Mutating a minibinder against a Bacteroidota thioredoxin domain-containing protein

The target was a thioredoxin domain-containing protein from Bacteroidota, possibly a single domain of it, and the starting design was a 94-residue helical minibinder. Nothing was measured: the structures were computed, and each effect on binding was a judgment based on how a prediction rated the interface.

Target sequence: MQTEATTPSVNFSEQTTWILGYFTRQQLERPPHSEWFLKGYNAYMFGSDAVNKLTDVSKEDITIKIVMGTWCPDSRREVPRFMRILDVWNFPVDKITLIGVDNAKLSPVGEYEKLDIQRVPTFILYKNNIESGRIIENPVTSLEQDMVNILNQE

Starting design: SREEEIRRVKREILRYSEEALEAIERGERERAERLKRRLEELGRRLIELQGRSYDIVGQLLGHFVEFLEEALSGNPEAVDDLRNTVKIMRRYVQ

Co-folded model of the target and the binder:
Amino acid sequence: MQTEATTPSVNFSEQTTWILGYFTRQQLERPPHSEWFLKGYNAYMFGSDAVNKLTDVSKEDITIKIVMGTWCPDSRREVPRFMRILDVWNFPVDKITLIGVDNAKLSPVGEYEKLDIQRVPTFILYKNNIESGRIIENPVTSLEQDMVNILNQE
Amino acid sequence: SREEEIRRVKREILRYSEEALEAIERGERERAERLKRRLEELGRRLIELQGRSYDIVGQLLGHFVEFLEEALSGNPEAVDDLRNTVKIMRRYVQ
């Protein structure tokens, strides 16, 4: 074991690590968050059948909001996976909104209360600016299959 | 100490944010403009003291200033956003 190989683990419960409000994916690709984000992103084994079904869904007029807390282990698990699916689906980056919350699930974003966020992560899928559905905390099946189910309801 | 100065700057940020919200609610545009400039100075001071830009109070201040600009440009919905941001800011200022 190398004596200098130990790197102190980041404690994401520390408020100095939290991201509040609107933020960018690039903030997750830098330390300290890149540790969990890139690892989860690269390790996710998505279901190809569900992703193939996603490629049949028109991306026109779809927007997505991702509400998460960097302090939340469920958010740190699911958000990288969700972004991996979006990238494989080739979903437009400019149609994704990232929102960070504090540990009371509060965020300084416009009209935040209308989002009705009770748990994180919450992935909200809109079609034609109308909410089609959301994935709350954990998917019912898989993230990619839940997305298929939500987006095919029309 | 540096820690004491940081704490004092954060308290001033909250106080001036509360005053700026009050100024907006009373239609005191010139007062709100002056408070906005003071808040921007305090934000720069906080970064100088901490050497980083993502501290919670600093983040909240950034969002507050953006909403304050919207309120000053005549968007009445920004007033609720200002209130919400101050409410959250109170959780992080001693």

The binder lay with helices 3 and 4 against a site made mostly of loops. On helix 3, Ile56, Gln59, Leu60 and His63 met the target stretch from Gln15 to Gly21. Target Pro108 nestled among binder Leu60, His63, Phe67, Thr85 and Ile88. Further along helix 4, Arg91 and Tyr92 reached target Asp102. Each trial mutated the working design, the best so far, and was compared with it.

Trial 1 was Q59A. Binder Gln59 had hydrogen-bonded to the backbone of target Trp18 and Leu20. Modelled with the target, the variant was seemingly a far weaker binder, and it was dropped. No reliable pose emerged. Loops leave backbone groups free to pair with a polar side chain, and alanine, unable to do so, probably removed an anchor.

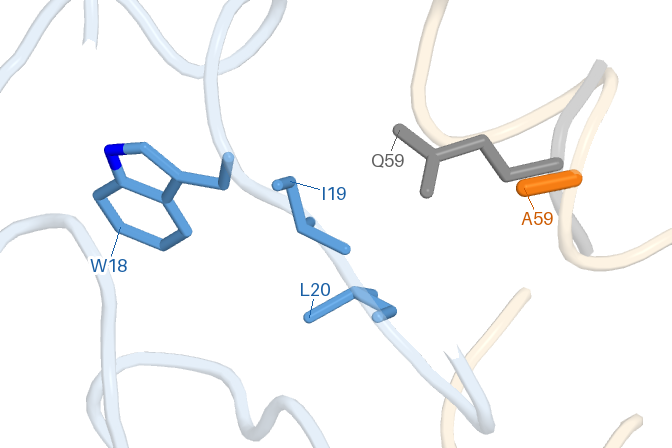
Q59A, with the old side chain in gray, the new one in orange, and target Trp18, Ile19 and Leu20 in blue. In every panel, a dashed line is a polar contact in that particular model; the description keeps to bonds found in a majority of the models.

Trial 2 was I56V+F67Y. Binder Ile56 had rested on target Gln15, Trp18 and Leu20, and Phe67 on target Pro108. Modelling suggested that the binder gained affinity, and both mutations entered the working design. Val56 kept the same partners with a smaller side chain, while Tyr67 hydrogen-bonded to the backbone of target Pro108. That bond may have helped, but the two mutations could not be separated.

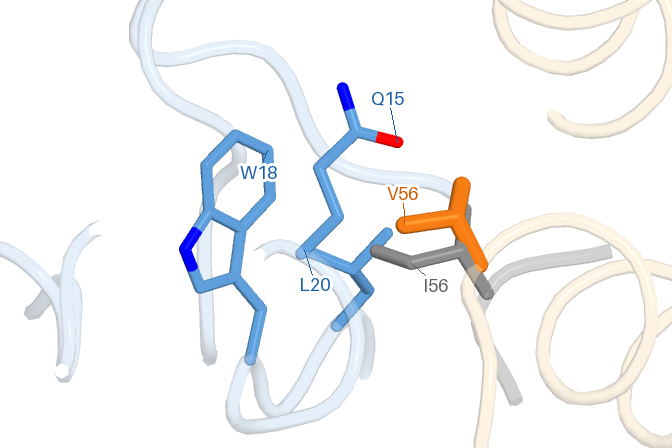
I56V beside target Gln15, Trp18 and Leu20.

Trial 3 was Y54A+N84W. Binder Tyr54, in a loop, had grazed target Thr16, and Asn84 had hydrogen-bonded to the backbone of target Ser107 and Val109. The prediction showed a loss in affinity, so the working design stood. Ala54 packed against target Thr16, while Trp84 spread over target Val109, Gly110 and Tyr112 and hydrogen-bonded to Glu113. Binder Tyr92 lost touch with target Gln15. The added bulk may have been a poor trade for the backbone bonds, though Y54A could have contributed.

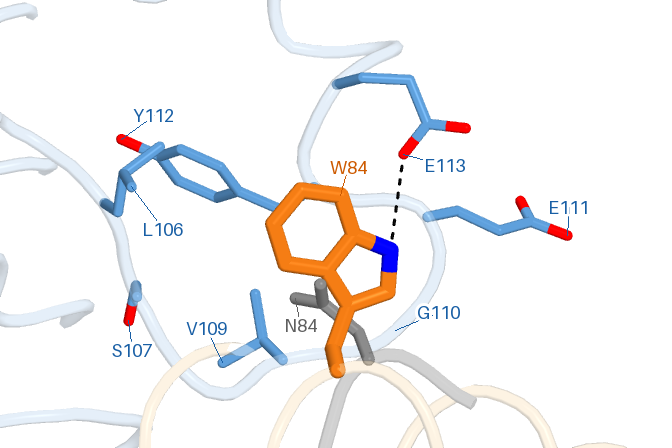
N84W against the target stretch from Leu106 to Glu113.

Trial 4 was R52N+N84D. Binder Arg52 had made no lasting contact with the target, while Asn84 had bonded to the backbone of the target's Pro108 loop. The model expected greatly diminished binding, and the pair was set aside. Asn52 was also out of contact, and Asp84 only brushed target Val109, Gly110 and Glu111. Aspartate cannot donate a hydrogen bond and brings negative charge to an acidic region, making it the likelier, though unproven, cause.

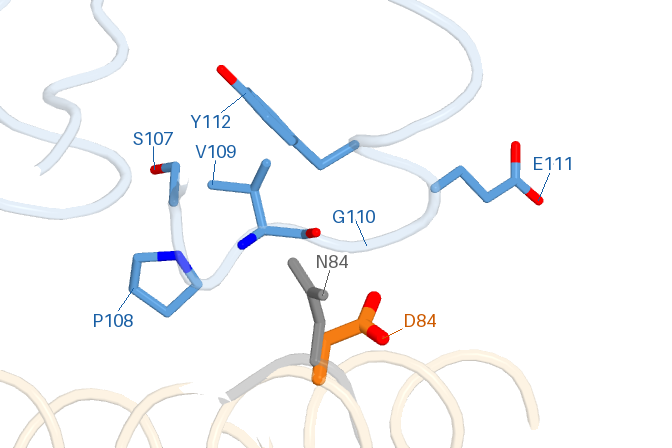
N84D beside target residues Ser107 through Tyr112.

Trial 5 was K87M+Y92R. Binder Lys87 had formed a salt bridge with target Glu113. Binder Tyr92 had packed against target Gln15, Trp18 and Asp102, also hydrogen-bonding to the last. The computed outcome was a large loss, and neither mutation was kept. Met87 scarcely reached target Leu106. Arg92 stayed on target Trp18, bonded to Asn103 and formed a salt bridge with Asp102, while binder Arg91 lost its own. The new bridge apparently just replaced an old one, and either the missing ring or the missing lysine could have been costly.

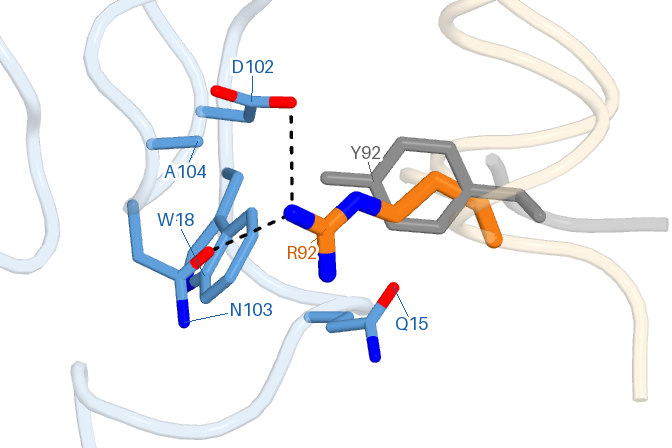
Y92R among target Gln15, Trp18, Asp102, Asn103 and Ala104.

Trial 6 was D81A. Binder Asp81, on helix 4, had hydrogen-bonded to the backbone of target Gly110. Binding was predicted to improve, and Ala81 joined the working design. It only skimmed target Val109 and Gly110, but binder Leu60 picked up packing against target Leu20, and Tyr67 against target Pro108. A small, uncharged side chain probably let the helices settle better, which was worth more than the bond.

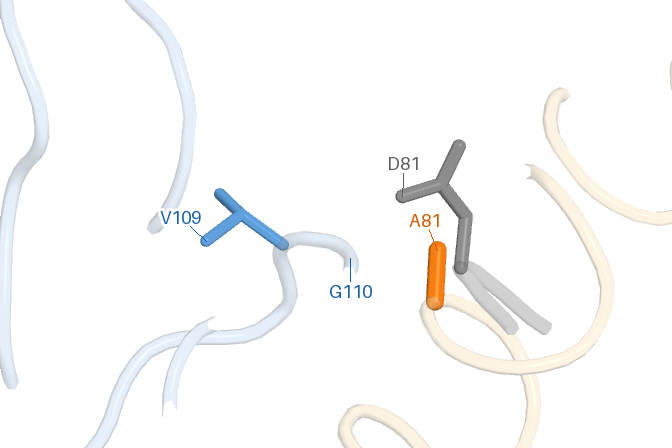
D81A next to target Val109 and Gly110.

Trial 7 was Y54S. Binder Tyr54 had made only glancing contact with target Thr16. The modelled variant seemed no different as a binder and was not adopted. Ser54 lightly touched target Gln15 and Thr16. The ring appeared dispensable at this edge, which pointed toward N84W as the trouble in trial 3.

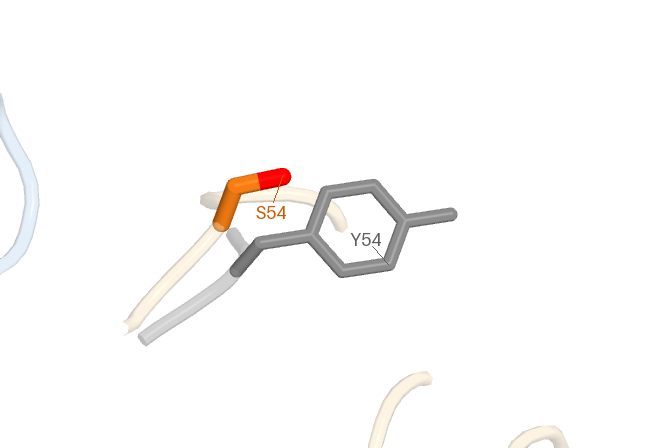
Y54S, with no target residue near enough to be drawn.

Trial 8 was Y92F. Binder Tyr92 had lain against target Gln15, Trp18 and Asp102, with a hydrogen bond to Asp102. Modelling suggested that the binder retained its affinity, and tyrosine stayed. Phe92 kept the packing without the bond, and binder Val56 gained contact with target Trp18. The ring seemed to matter more than its hydroxyl.

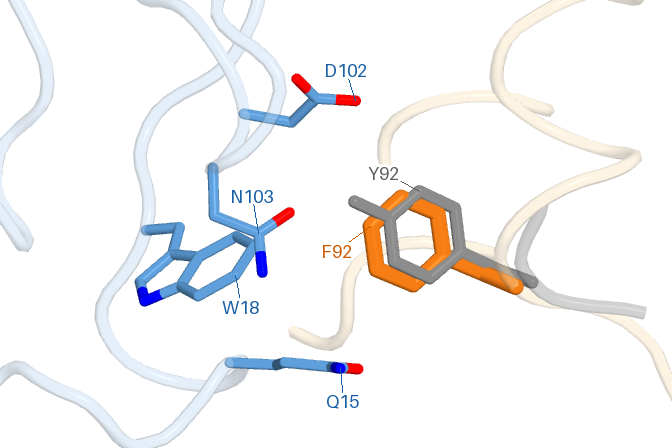
Y92F among target Gln15, Trp18, Asp102 and Asn103.

Trial 9 was Q59F+I88W. Binder Gln59 had held the backbone of target Trp18 and Leu20, and Ile88 had packed along target Leu106, Ser107 and Pro108. The prediction showed a steep loss in affinity, and the pair was discarded. The complex could not be placed with confidence. Phenylalanine cannot make glutamine's bonds and tryptophan may have crowded the loop, but the individual costs were unknown.

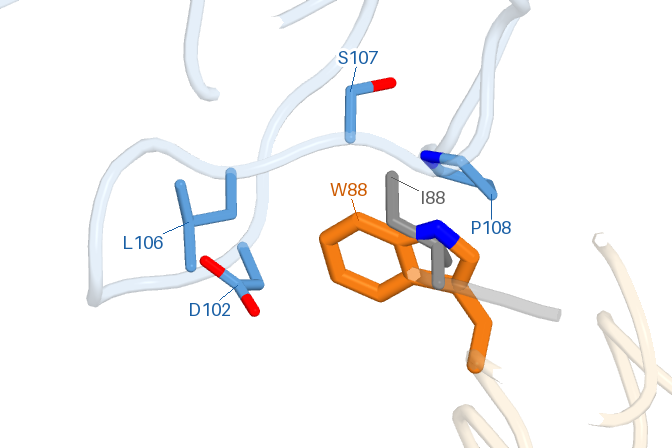
I88W near target Asp102, Leu106, Ser107 and Pro108.

Trial 10 was D80Y. Binder Asp80 had hydrogen-bonded to the backbone of target Glu111 while sitting near the like charge of Glu113. The model expected unaltered binding, so the working design stayed as it was. Tyr80 leaned on target Glu111, and binder Glu77 now lay close to that same acid. New packing may have offset the lost bond, with one repulsion exchanged for another.

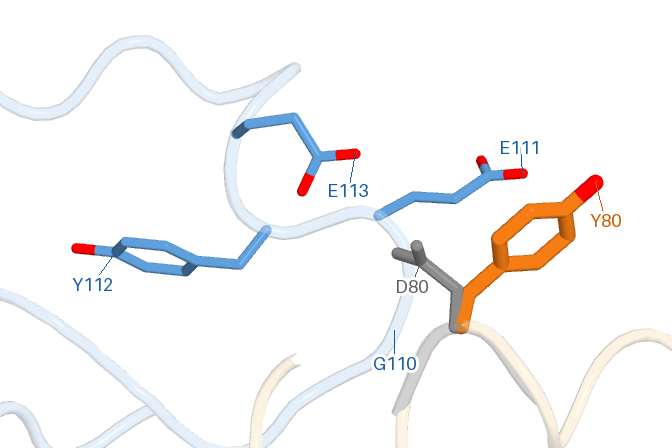
D80Y beside target Gly110, Glu111, Tyr112 and Glu113.

Trial 11 was Y67F+D80S. Binder Tyr67 had packed on target Pro108 and bonded to its backbone, and Asp80 had bonded to the backbone of target Glu111. The computed outcome was a wash, and neither mutation was carried forward. Phe67 only grazed target Pro108, while Ser80 kept the backbone bond and packed against target Gly110 and Glu111. Binder Val56 and His63 gained packing on target Trp18 and Leu20, respectively. Either the Tyr67 hydroxyl mattered little or these changes compensated for it.

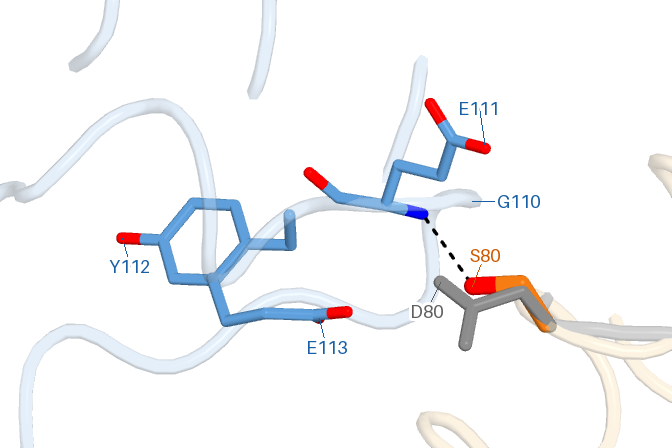
D80S beside target residues Gly110 through Glu113.

Trial 12 was T85L. Binder Thr85 had sat against target Pro108. Binding was predicted to be severely impaired, and threonine was retained. The model found no dependable pose. The longer leucine probably took up space that the proline needed.

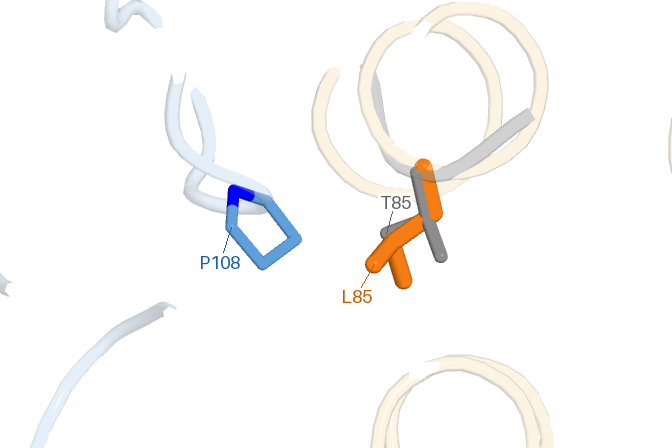
T85L laid onto the working design's pose, with target Pro108.

Trial 13 was Q59R. Binder Gln59 had paired with the backbone of target Trp18 and Leu20. The modelled variant appeared to be a weaker binder and was rejected. Arg59 bonded to the backbone of target Gln15, Thr16 and Trp18 and packed on Thr16, but let go of Leu20. It fared better than alanine had, suggesting that backbone bonding mattered and that glutamine's length and ability both to donate and to accept suited this loop.

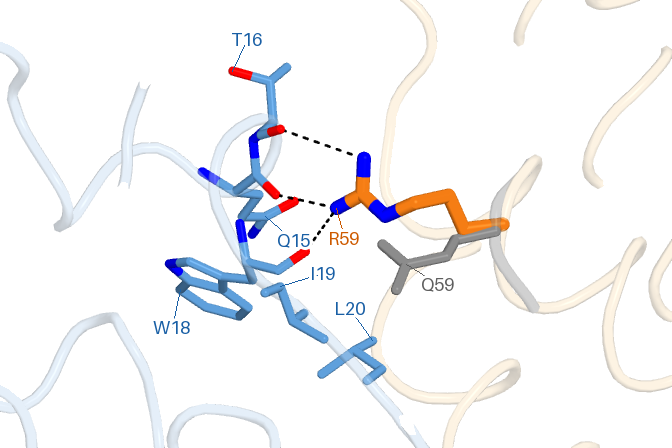
Q59R near target Gln15, Thr16, Trp18, Ile19 and Leu20.

Trial 14 was A81T. Binder Ala81 had lightly touched target Val109 and Gly110. Modelling suggested that the binder lost much of its affinity, so alanine remained. Thr81 hydrogen-bonded to the backbone of target Gly110, as aspartate had. Binder Asn84 gained packing on target Pro108, but Tyr67 and Thr85 lost their hold on it. The branched side chain seemed to shift the loop out of its seat.

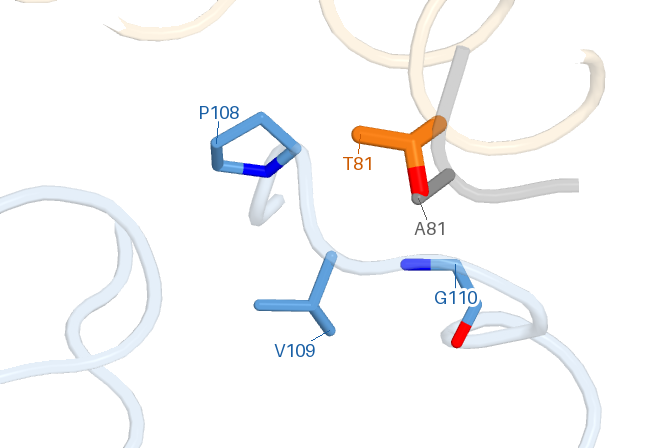
A81T beside target Pro108, Val109 and Gly110.

Trial 15 was E77L. Binder Glu77, on helix 4, had had no persistent partner on the target. The prediction showed parity with the working design, which was left alone. Leu77 found no partner either, so the position probably lay outside the interface.

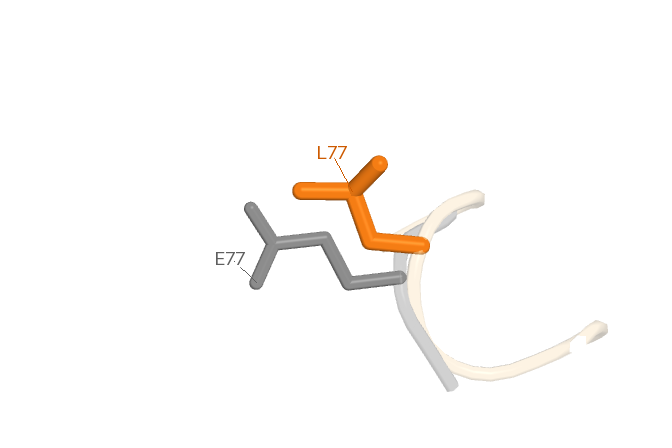
E77L, with no target residue close enough to be shown.

Trial 16 was N84V+Y92D. Binder Asn84 had bonded to the backbone of target Val109, and Tyr92 had covered target Gln15, Trp18 and Asp102. The model expected sharply diminished binding, and both mutations were dropped. No trustworthy pose was obtained. Valine has no side-chain hydrogen bond to offer, and aspartate would replace a ring with an acid near target Asp102. Either might have been responsible.

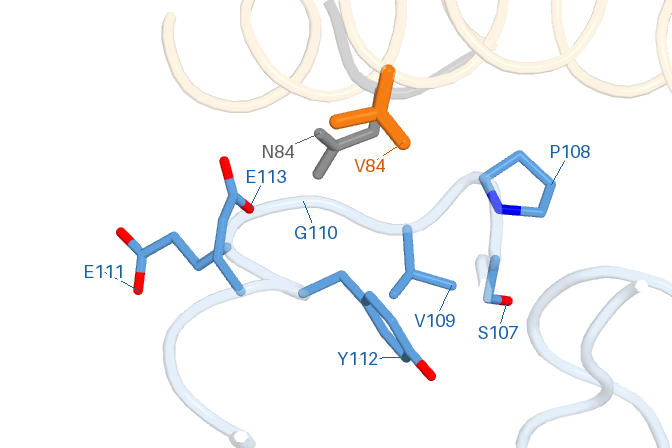
N84V beside target residues Ser107 through Glu113.

Trial 17 was Y92E. Binder Tyr92 had packed against target Gln15 and Trp18 and bonded to Asp102. The computed outcome was a loss, and the working design was unchanged. Glu92 hydrogen-bonded to target Gln15 but sat near the negative charge of Asp102, and binder Val56 slipped off target Leu20. Since phenylalanine had been tolerated, lost ring packing and charge repulsion were the likely reasons.

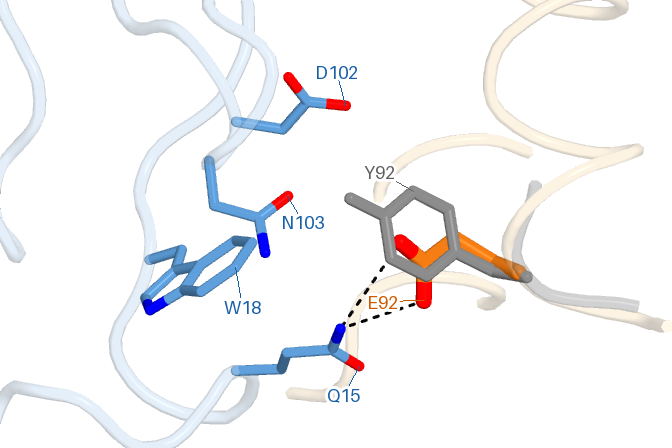
Y92E among target Gln15, Trp18, Asp102 and Asn103.

The best design overall carried I56V+F67Y+D81A. It had a confidently modelled interface and was predicted to bind far better than the starting design.

Final design: SREEEIRRVKREILRYSEEALEAIERGERERAERLKRRLEELGRRLIELQGRSYDVVGQLLGHFVEYLEEALSGNPEAVDALRNTVKIMRRYVQ

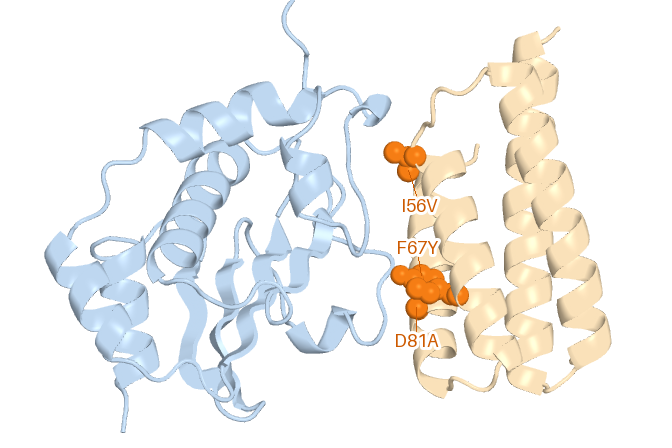
The final complex, with the target in pale blue, the binder in pale orange and the side chains that differ from the start as orange spheres.

The predictions favored a binder that pairs with the target's exposed loop backbone and fits closely around its Pro108. For backbone pairing they favored glutamine at binder position 59 and, less certainly, asparagine at 84, which was only changed alongside other positions. Around the proline, the favored design had binder Leu60, His63, Tyr67, a compact Thr85 and Ile88, with a small alanine at 81 to leave the loop room. Near target Trp18 and Asp102, it had Val56, an aromatic ring at 92 and a salt bridge from Arg91, although Leu60, His63 and Arg91 were never varied. Binder positions 54, 77 and 80 looked tolerant. The predictions argued against added bulk at 81 or 85, acids at 81 or 92 and probably 84, and any new hydrogen bond that came at the expense of the packing around target Pro108.